Biochemist: What is the target, and where does the binder sit?

Structural biologist: It is a MazG-like nucleotide pyrophosphohydrolase from an unclassified Weaselvirus, possibly just one domain. A nanobody is modelled against a largely helical surface and an adjoining loop. All structures and outcomes here are computed predictions, not measurements.

Biochemist: The target sequence is: MGIDIGQAHWAYGSFHRFRTRLAEAEGIDLNQMEGFQRPIGECARNSWTNDAGEDITILRPFLDHSDCDGELSWQECEQVVDRLAEILNEWAKASESEFDHDVYEGRVLVTEMRACINHKEALEFW

The starting nanobody, numbered sequentially, is: QVQLVESGGGLVQAGGSLRLSCAASGSVSSDDEMGWYRQAPGKQRELVAAIRGDGGIGYADSVKGRFTLSRDNAKNTVYLQMNSLKPEDTAVYYCNVFQGIIYWGQGTQVTVSS

The two are predicted to dock like this:
Amino acid sequence: MGIDIGQAHWAYGSFHRFRTRLAEAEGIDLNQMEGFQRPIGECARNSWTNDAGEDITILRPFLDHSDCDGELSWQECEQVVDRLAEILNEWAKASESEFDHDVYEGRVLVTEMRACINHKEALEFW
Amino acid sequence: QVQLVESGGGLVQAGGSLRLSCAASGSVSSDDEMGWYRQAPGKQRELVAAIRGDGGIGYADSVKGRFTLSRDNAKNTVYLQMNSLKPEDTAVYYCNVFQGIIYWGQGTQVTVSS
């Protein structure tokens, strides 16, 4: 069981971990954001927008998305792809000689996003 | 513009060996990450082995100890030595190079018979 986004694949649970790690690079605790389940009695969830109504991260269309269905438009891919690639490059430098699955699958994802942008096609989640 | 040419695939009996080659040409550097993925019918494409620009090498758990990746920087060519082959190694093997996006080869078939 797993998540497919174009040719990229994460095993069950690994996709949430991937997006959590990605959000941390943006200074965001993904599990505290609105739209996530919280124990009864927890404080209000953090907003995806700041006081000026602006998204707190350019990655929002990817991070604030269903895991296993729906799609990103090519415009949403265009919005997120460069920052995603930048973060993956930083992870690649930090991993030295270790095999980092998130870097390699993330690069497949970047490749798919750029293809979607070029062909003006949506990127589907499975 | 990067072009990749794979060779060395074929039919081999279980326990045998094959050596895959992938020659990269075009705007490619010896510092570019290169590697091999494989895809069996009805399965997801999986990373098999990769060599980083700094020379670090990683392998999938399923091939560790049996497969060896090496690179000839003078030829911009990577080799995958596959020993102790098993029927579950049967797949199309795709060479790749990463330059902002992944460039893929056309693939070479490896078939391991029992």
């Amino acid at each position: 069981m797993g998540i497919d986004i174009g040719q990229a694949h994460w095993a069950y649970g690994s996709f949430h971990r991937f997006r959590t790690r990605l959000a941390e690079a943006e200074g965001i605790d993904l599990n505290q954001m609105e739209g996530f389940q919280r124990p009864i009695g927890e404080c209000a969830r953090n907003s995806w927008t700041n006081d000026a109504g602006e998204d707190i991260t350019i990655l929002r269309p990817f991070l604030d998305h269903s895991d296993c269905d729906g799609e990103l438009s090519w415009q949403e891919c265009e919005q997120v792809v460069d920052r995603l690639a930048e973060i993956l490059n930083e992870w690649a430098k930090a991993s030295e000689s270790e095999f980092d699955h998130d870097v390699y699958e993330g690069r497949v994802l970047v490749t798919e996003m750029r293809a979607c942008i070029n062909h003006k096609e949506a990127l589907e989640f499975w | 513009q990067v072009q990749l040419v794979e060779s060395g695939g074929g039919l081999v009996q279980a326990g045998g060996s094959l050596r895959l080659s992938c020659a990269a040409s075009g705007s490619v550097s010896s510092d570019d990450e290169m590697g091999w993925y494989r895809q069996a019918p009805g399965k997801q494409r999986e990373l098999v082995a990769a060599i980083r620009g700094d020379g670090g090498i990683g392998y999938a758990d399923s091939v560790k100890g049996r497969f060896t990746l090496s690179r000839d920087n003078a030829k911009n060519t990577v080799y995958l030595q596959m020993n102790s082959l098993k029927p579950e190694d049967t797949a199309v093997y795709y060479c790749n190079v990463f330059q902002g996006i992944i460039y893929w080869g056309q693939g070479t078939q490896v078939t391991v018979s029992s």

Which residues meet?

Structural biologist: The binder's CDR1 Glu33 hydrogen-bonds to target Tyr104 and forms a salt bridge with target Arg107. CDR2 reaches the target's Glu96 and Tyr104, while CDR3 lies along its helix from Arg107 to Arg114.

Biochemist: Does the binder mutation pair Asp54Gly/Ile101His leave predicted binding unchanged?

Structural biologist: No, it falls sharply, with no reliable pose. Asp54 in CDR2 has no stable target contact, whereas Ile101 in CDR3 rests on target Thr111 and Arg114. Histidine may fit poorly there, or glycine may slacken CDR2.

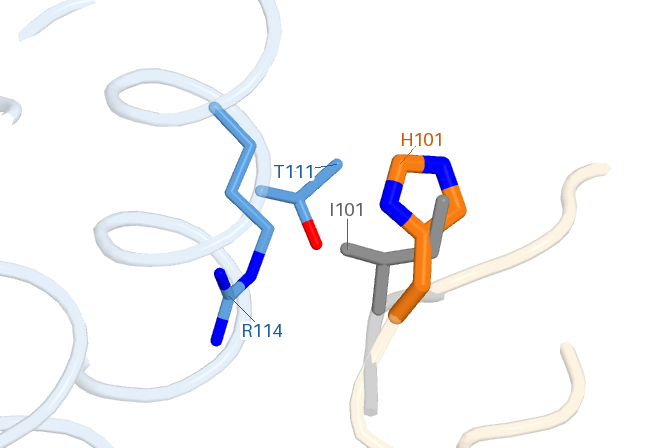
Ile101His beside target Thr111 and Arg114, with the old side chain gray, the new one orange and target residues blue. Dashes in these pictures mark polar contacts in a single prediction; the text counts only contacts that most of the models share.

Biochemist: Would Gly100Leu/Ile102Glu be expected to bind better or worse than the incumbent, our best design so far?

Structural biologist: Far worse, and the model cannot place it confidently. Gly100 only grazes the target, but Ile102 packs against target Arg107 and Val108, its backbone hydrogen-bonding to Thr111. Burying a carboxylate there could be costly.

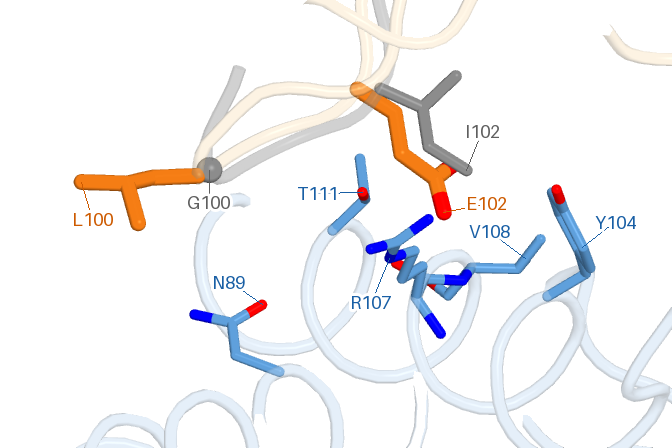
Gly100Leu/Ile102Glu overlaid on the earlier pose, near target Arg107, Val108 and Thr111.

Biochemist: In the model, does Ile57Thr/Gly58Val tighten or loosen the complex?

Structural biologist: It tightens it, so both CDR2 mutations carry forward. Thr57, like isoleucine, just brushes target Ser97. Valine packs against target Ser97 and Phe99, plausibly filling space that glycine leaves empty. Framework Tyr37 also gains a hydrogen bond to the target's Tyr104 backbone.

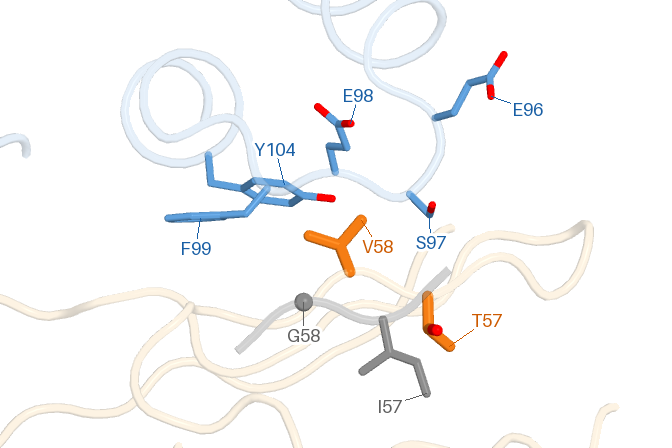
Ile57Thr/Gly58Val beside target Ser97, Phe99 and Tyr104.

Biochemist: Suppose I'm considering ordering Arg52Gln/Val58Ile/Ile102Glu. What is the prediction?

Structural biologist: Much weaker binding, without a trustworthy pose. Arg52's hydrogen bond to the target's Glu96 backbone and Val58's packing are both at stake. Glu102 appears in another poor mutant, which makes it a suspect, though it is never alone.

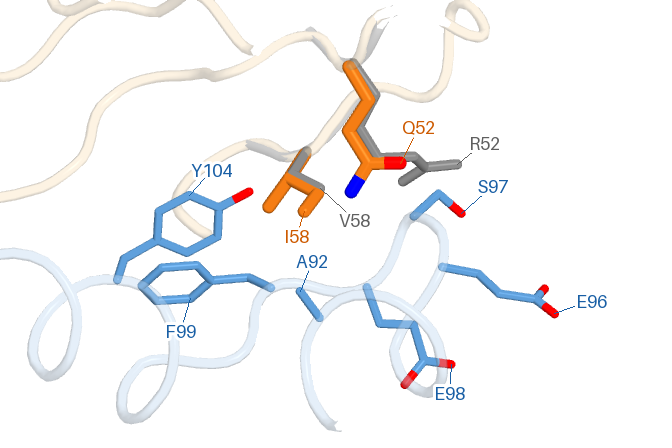
Arg52Gln and Val58Ile overlaid on the earlier pose, near target Glu96, Ser97 and Phe99.

Biochemist: Does computed binding stay the same with Phe98Tyr/Gly100Asp/Ile101Gln?

Structural biologist: No, it rises, and this becomes the incumbent. Tyr98 keeps the aromatic contact with target Arg107, and Gln101 still packs on Thr111 and Arg114. Asp100 adds a backbone hydrogen bond to Arg114. These polar side chains may suit an arginine-bearing surface, but the credit is shared.

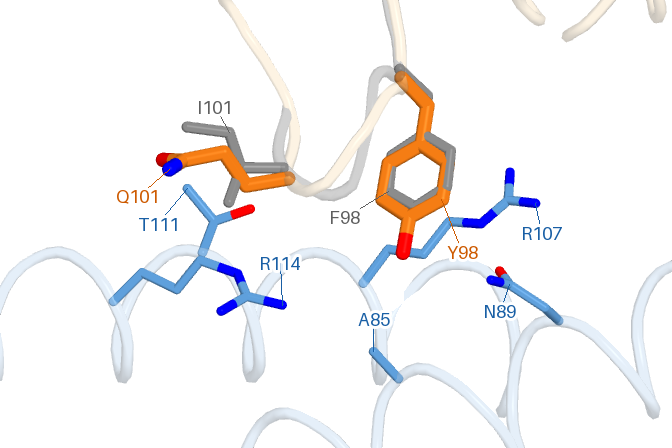
Phe98Tyr and Ile101Gln beside target Arg107, Thr111 and Arg114.

Biochemist: Should Asp100Tyr/Ile102Val bind better or worse than that?

Structural biologist: Far worse, the model predicts, with no dependable pose. Tyrosine replaces the acid beside target Arg114 with a bulky ring, and valine offers less to pack against target Val108. Either could matter.

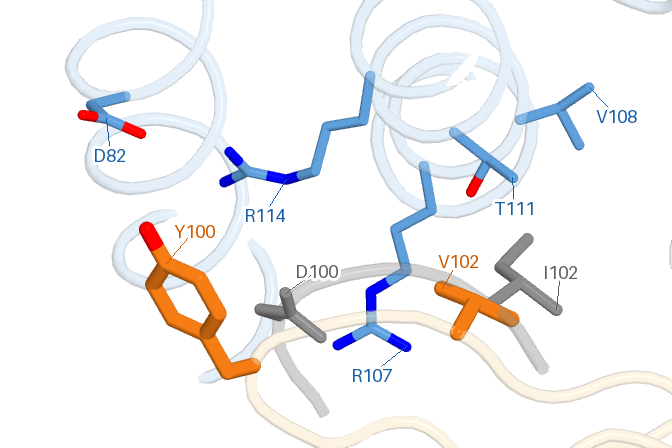
Asp100Tyr/Ile102Val overlaid on the earlier pose, near target Val108, Thr111 and Arg114.

Biochemist: Does Tyr98Phe/Ile102Leu tighten or loosen the modelled complex?

Structural biologist: It loosens it. Phe98 still meets target Arg107, and Leu102 keeps isoleucine's contacts while also packing on target Thr111. The contacts don't explain the drop.

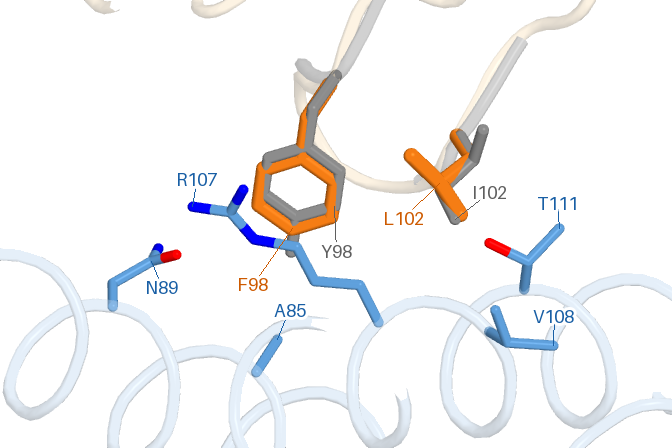
Tyr98Phe/Ile102Leu beside target Arg107, Val108 and Thr111.

Biochemist: If I ordered Glu33Ser/Ala50Ser, should I expect stronger or weaker binding?

Structural biologist: Much weaker, as predicted, and the pose is uncertain. Serine cannot replace Glu33's salt bridge to target Arg107, and CDR2's Ala50 becomes polar where it touches target Tyr104. Both changes probably disturb the hold on this helix.

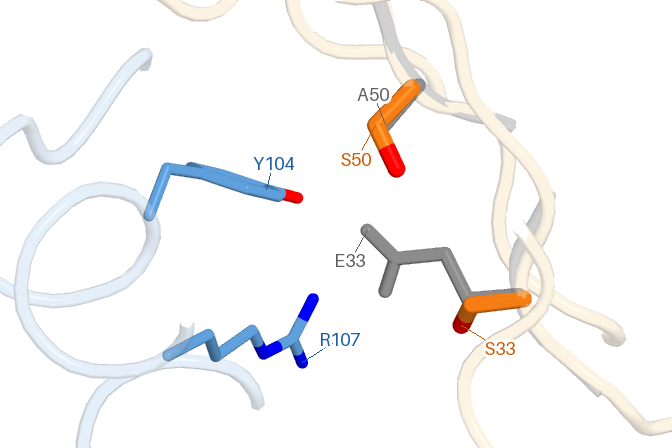
Glu33Ser/Ala50Ser overlaid on the earlier pose, near target Tyr104 and Arg107.

Biochemist: Is predicted binding unchanged by Glu33Arg/Arg52Asp?

Structural biologist: No, it drops steeply, and no convincing pose emerges. In the incumbent's arrangement, Arg33 would face target Arg107 and Asp52 would approach target Glu96, so repulsion between like charges is a reasonable inference.

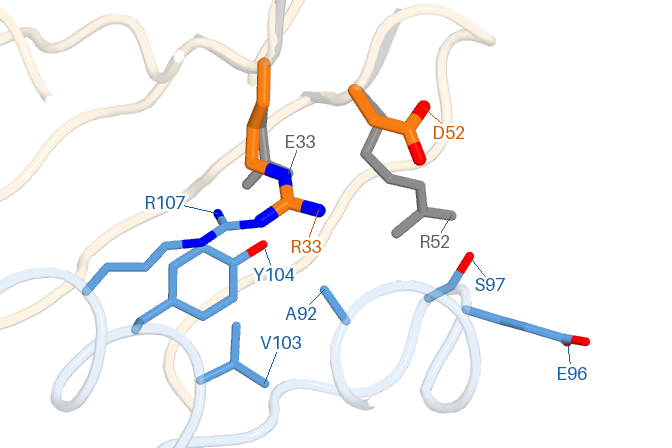
Glu33Arg/Arg52Asp overlaid on the earlier pose, near target Glu96, Tyr104 and Arg107.

Biochemist: Would Ala50Pro/Tyr98Lys/Ile102Met fare better or worse than the incumbent?

Structural biologist: Far worse in the prediction, with its placement unresolved. Proline could distort the backbone beside target Tyr104, lysine puts positive charge near target Arg107, and methionine is more flexible than isoleucine. Their effects can't be separated.

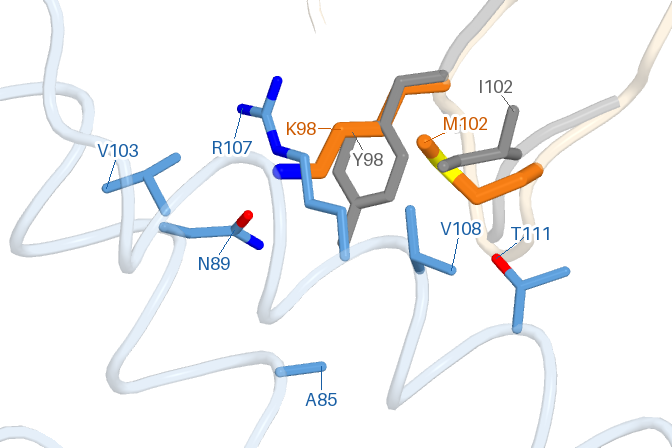
Tyr98Lys and Ile102Met overlaid on the earlier pose, near target Arg107, Val108 and Thr111.

Biochemist: Does Val58Gly/Gln101Ile make the computed complex tighter or looser?

Structural biologist: Looser. Ile101 touches the same residues as glutamine, but Gly58 gives up valine's packing, here on target Ser97 and Tyr104. The binder's Tyr37 loses contacts with target Tyr104 and Val108, and Arg52 stops packing on Glu96. Framework Arg45 gains bonds to target Gln7 and Glu105, apparently without compensating.

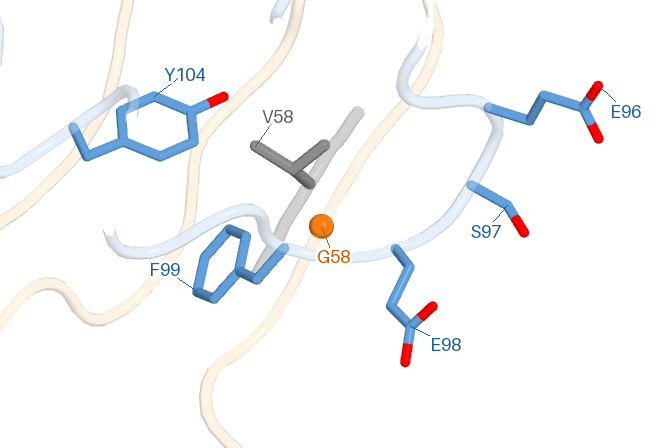
Val58Gly beside target Ser97, Phe99 and Tyr104.

Biochemist: And if I'm weighing an order of Val58Gly/Tyr98Phe/Gln101Ile?

Structural biologist: Predicted binding is far below the incumbent's. The same contacts go, without the Arg45 gains. Only Tyr98Phe distinguishes this from the previous mutant, suggesting that the hydroxyl helps, although either ring packs on target Arg107.

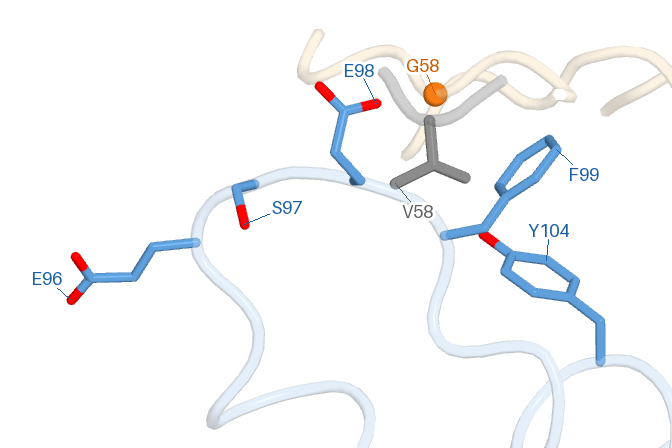
Val58Gly in the triple mutant, beside target Ser97, Phe99 and Tyr104.

Biochemist: Does Arg52Lys/Gly56Lys leave modelled binding where it is?

Structural biologist: No, it improves, and both lysines are kept. Lys52 hydrogen-bonds to the backbone of target Ala92 as well as Glu96. Lys56 packs on Glu96, where glycine makes no steady contact, and Thr57 gains a backbone hydrogen bond to target Ser97. Positive charge plausibly suits this acidic loop.

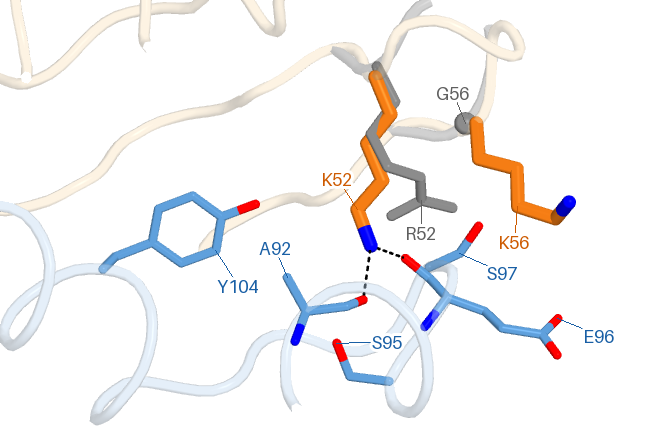
Arg52Lys/Gly56Lys beside target Ala92, Glu96 and Ser97.

Biochemist: Is Val58Ser/Tyr59Leu predicted to bind better or worse than this incumbent?

Structural biologist: Worse. Ser58 hydrogen-bonds to the target's Glu98 backbone but loses valine's packing on Ser97, Phe99 and Tyr104, and Thr57's bond disappears. Position 59 only skims target Phe99 either way, so lost packing seems the likelier cause.

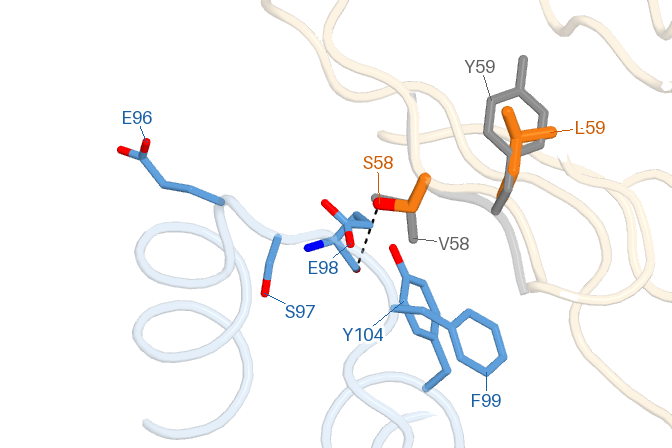
Val58Ser/Tyr59Leu beside target Glu98, Phe99 and Tyr104.

Biochemist: In the model, does Lys52Arg/Val58Lys tighten or loosen things?

Structural biologist: It loosens the complex. Arg52 merely grazes target Ala92 and Lys93, losing lysine's hydrogen bonds, and Lys58 trades packing for a hydrogen bond to target Ser95. The Lys56 and Thr57 contacts also go. Charge alone seems insufficient at this loop.

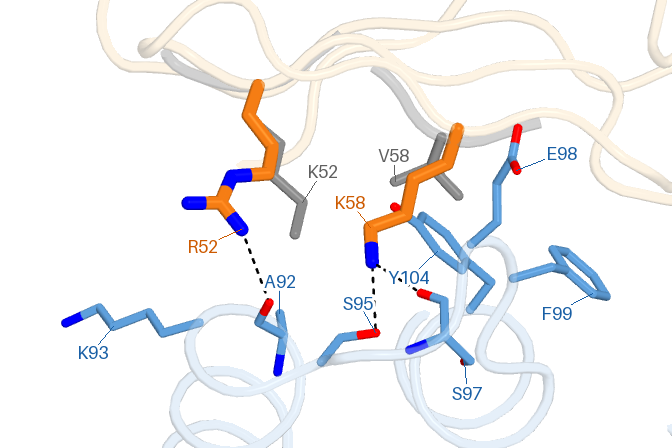
Lys52Arg/Val58Lys beside target Ala92, Lys93 and Ser95.

Biochemist: Before ordering Thr57Leu/Val58Phe/Tyr59Val, what should I expect?

Structural biologist: Much weaker predicted binding. Leu57 and Val59 make no lasting contact, and Phe58 packs on target Glu98 and Phe99 but leaves Ser97 and Tyr104. Tyr37's hydrogen bond goes, as do both lysines' contacts with target Glu96. The ring may be too large to let CDR2 settle.

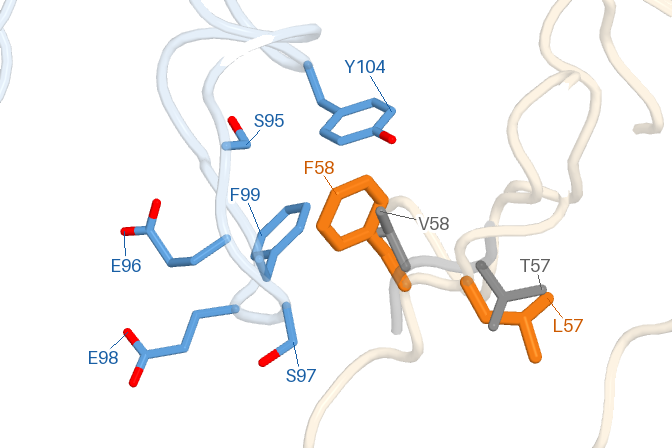
Thr57Leu and Val58Phe beside target Ser97, Glu98 and Phe99.

Biochemist: Which design comes out best overall?

Structural biologist: The one carrying Arg52Lys/Gly56Lys/Ile57Thr/Gly58Val/Phe98Tyr/Gly100Asp/Ile101Gln. It is predicted to bind far better than the start, with a confidently modelled interface.

Its sequence is: QVQLVESGGGLVQAGGSLRLSCAASGSVSSDDEMGWYRQAPGKQRELVAAIKGDGKTVYADSVKGRFTLSRDNAKNTVYLQMNSLKPEDTAVYYCNVYQDQIYWGQGTQVTVSS

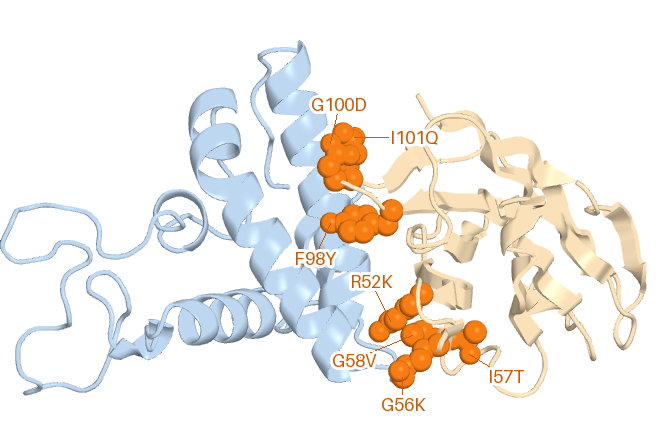
The final complex, with the target pale blue, the binder pale orange and side chains that differ from the start as orange spheres.

Biochemist: So what does this target want from a binder?

Structural biologist: The predictions favor surrounding target Tyr104 with the binder's Tyr37, Leu47, small Ala50 and compact, hydrophobic Val58, while acidic Glu33 also pairs with target Arg107. At the target's Glu96 loop, they favor lysines at 52 and 56 alongside Thr57. Along the helix, they favor aromatic Tyr98, polar Asp100 and Gln101, and hydrophobic Ile102.

They argue against reversing the charges at 33 and 52, putting glycine, polar or bulky residues at 58, and replacing Ile102, even conservatively. Mutations come in groups here, so most single-position preferences remain inferences.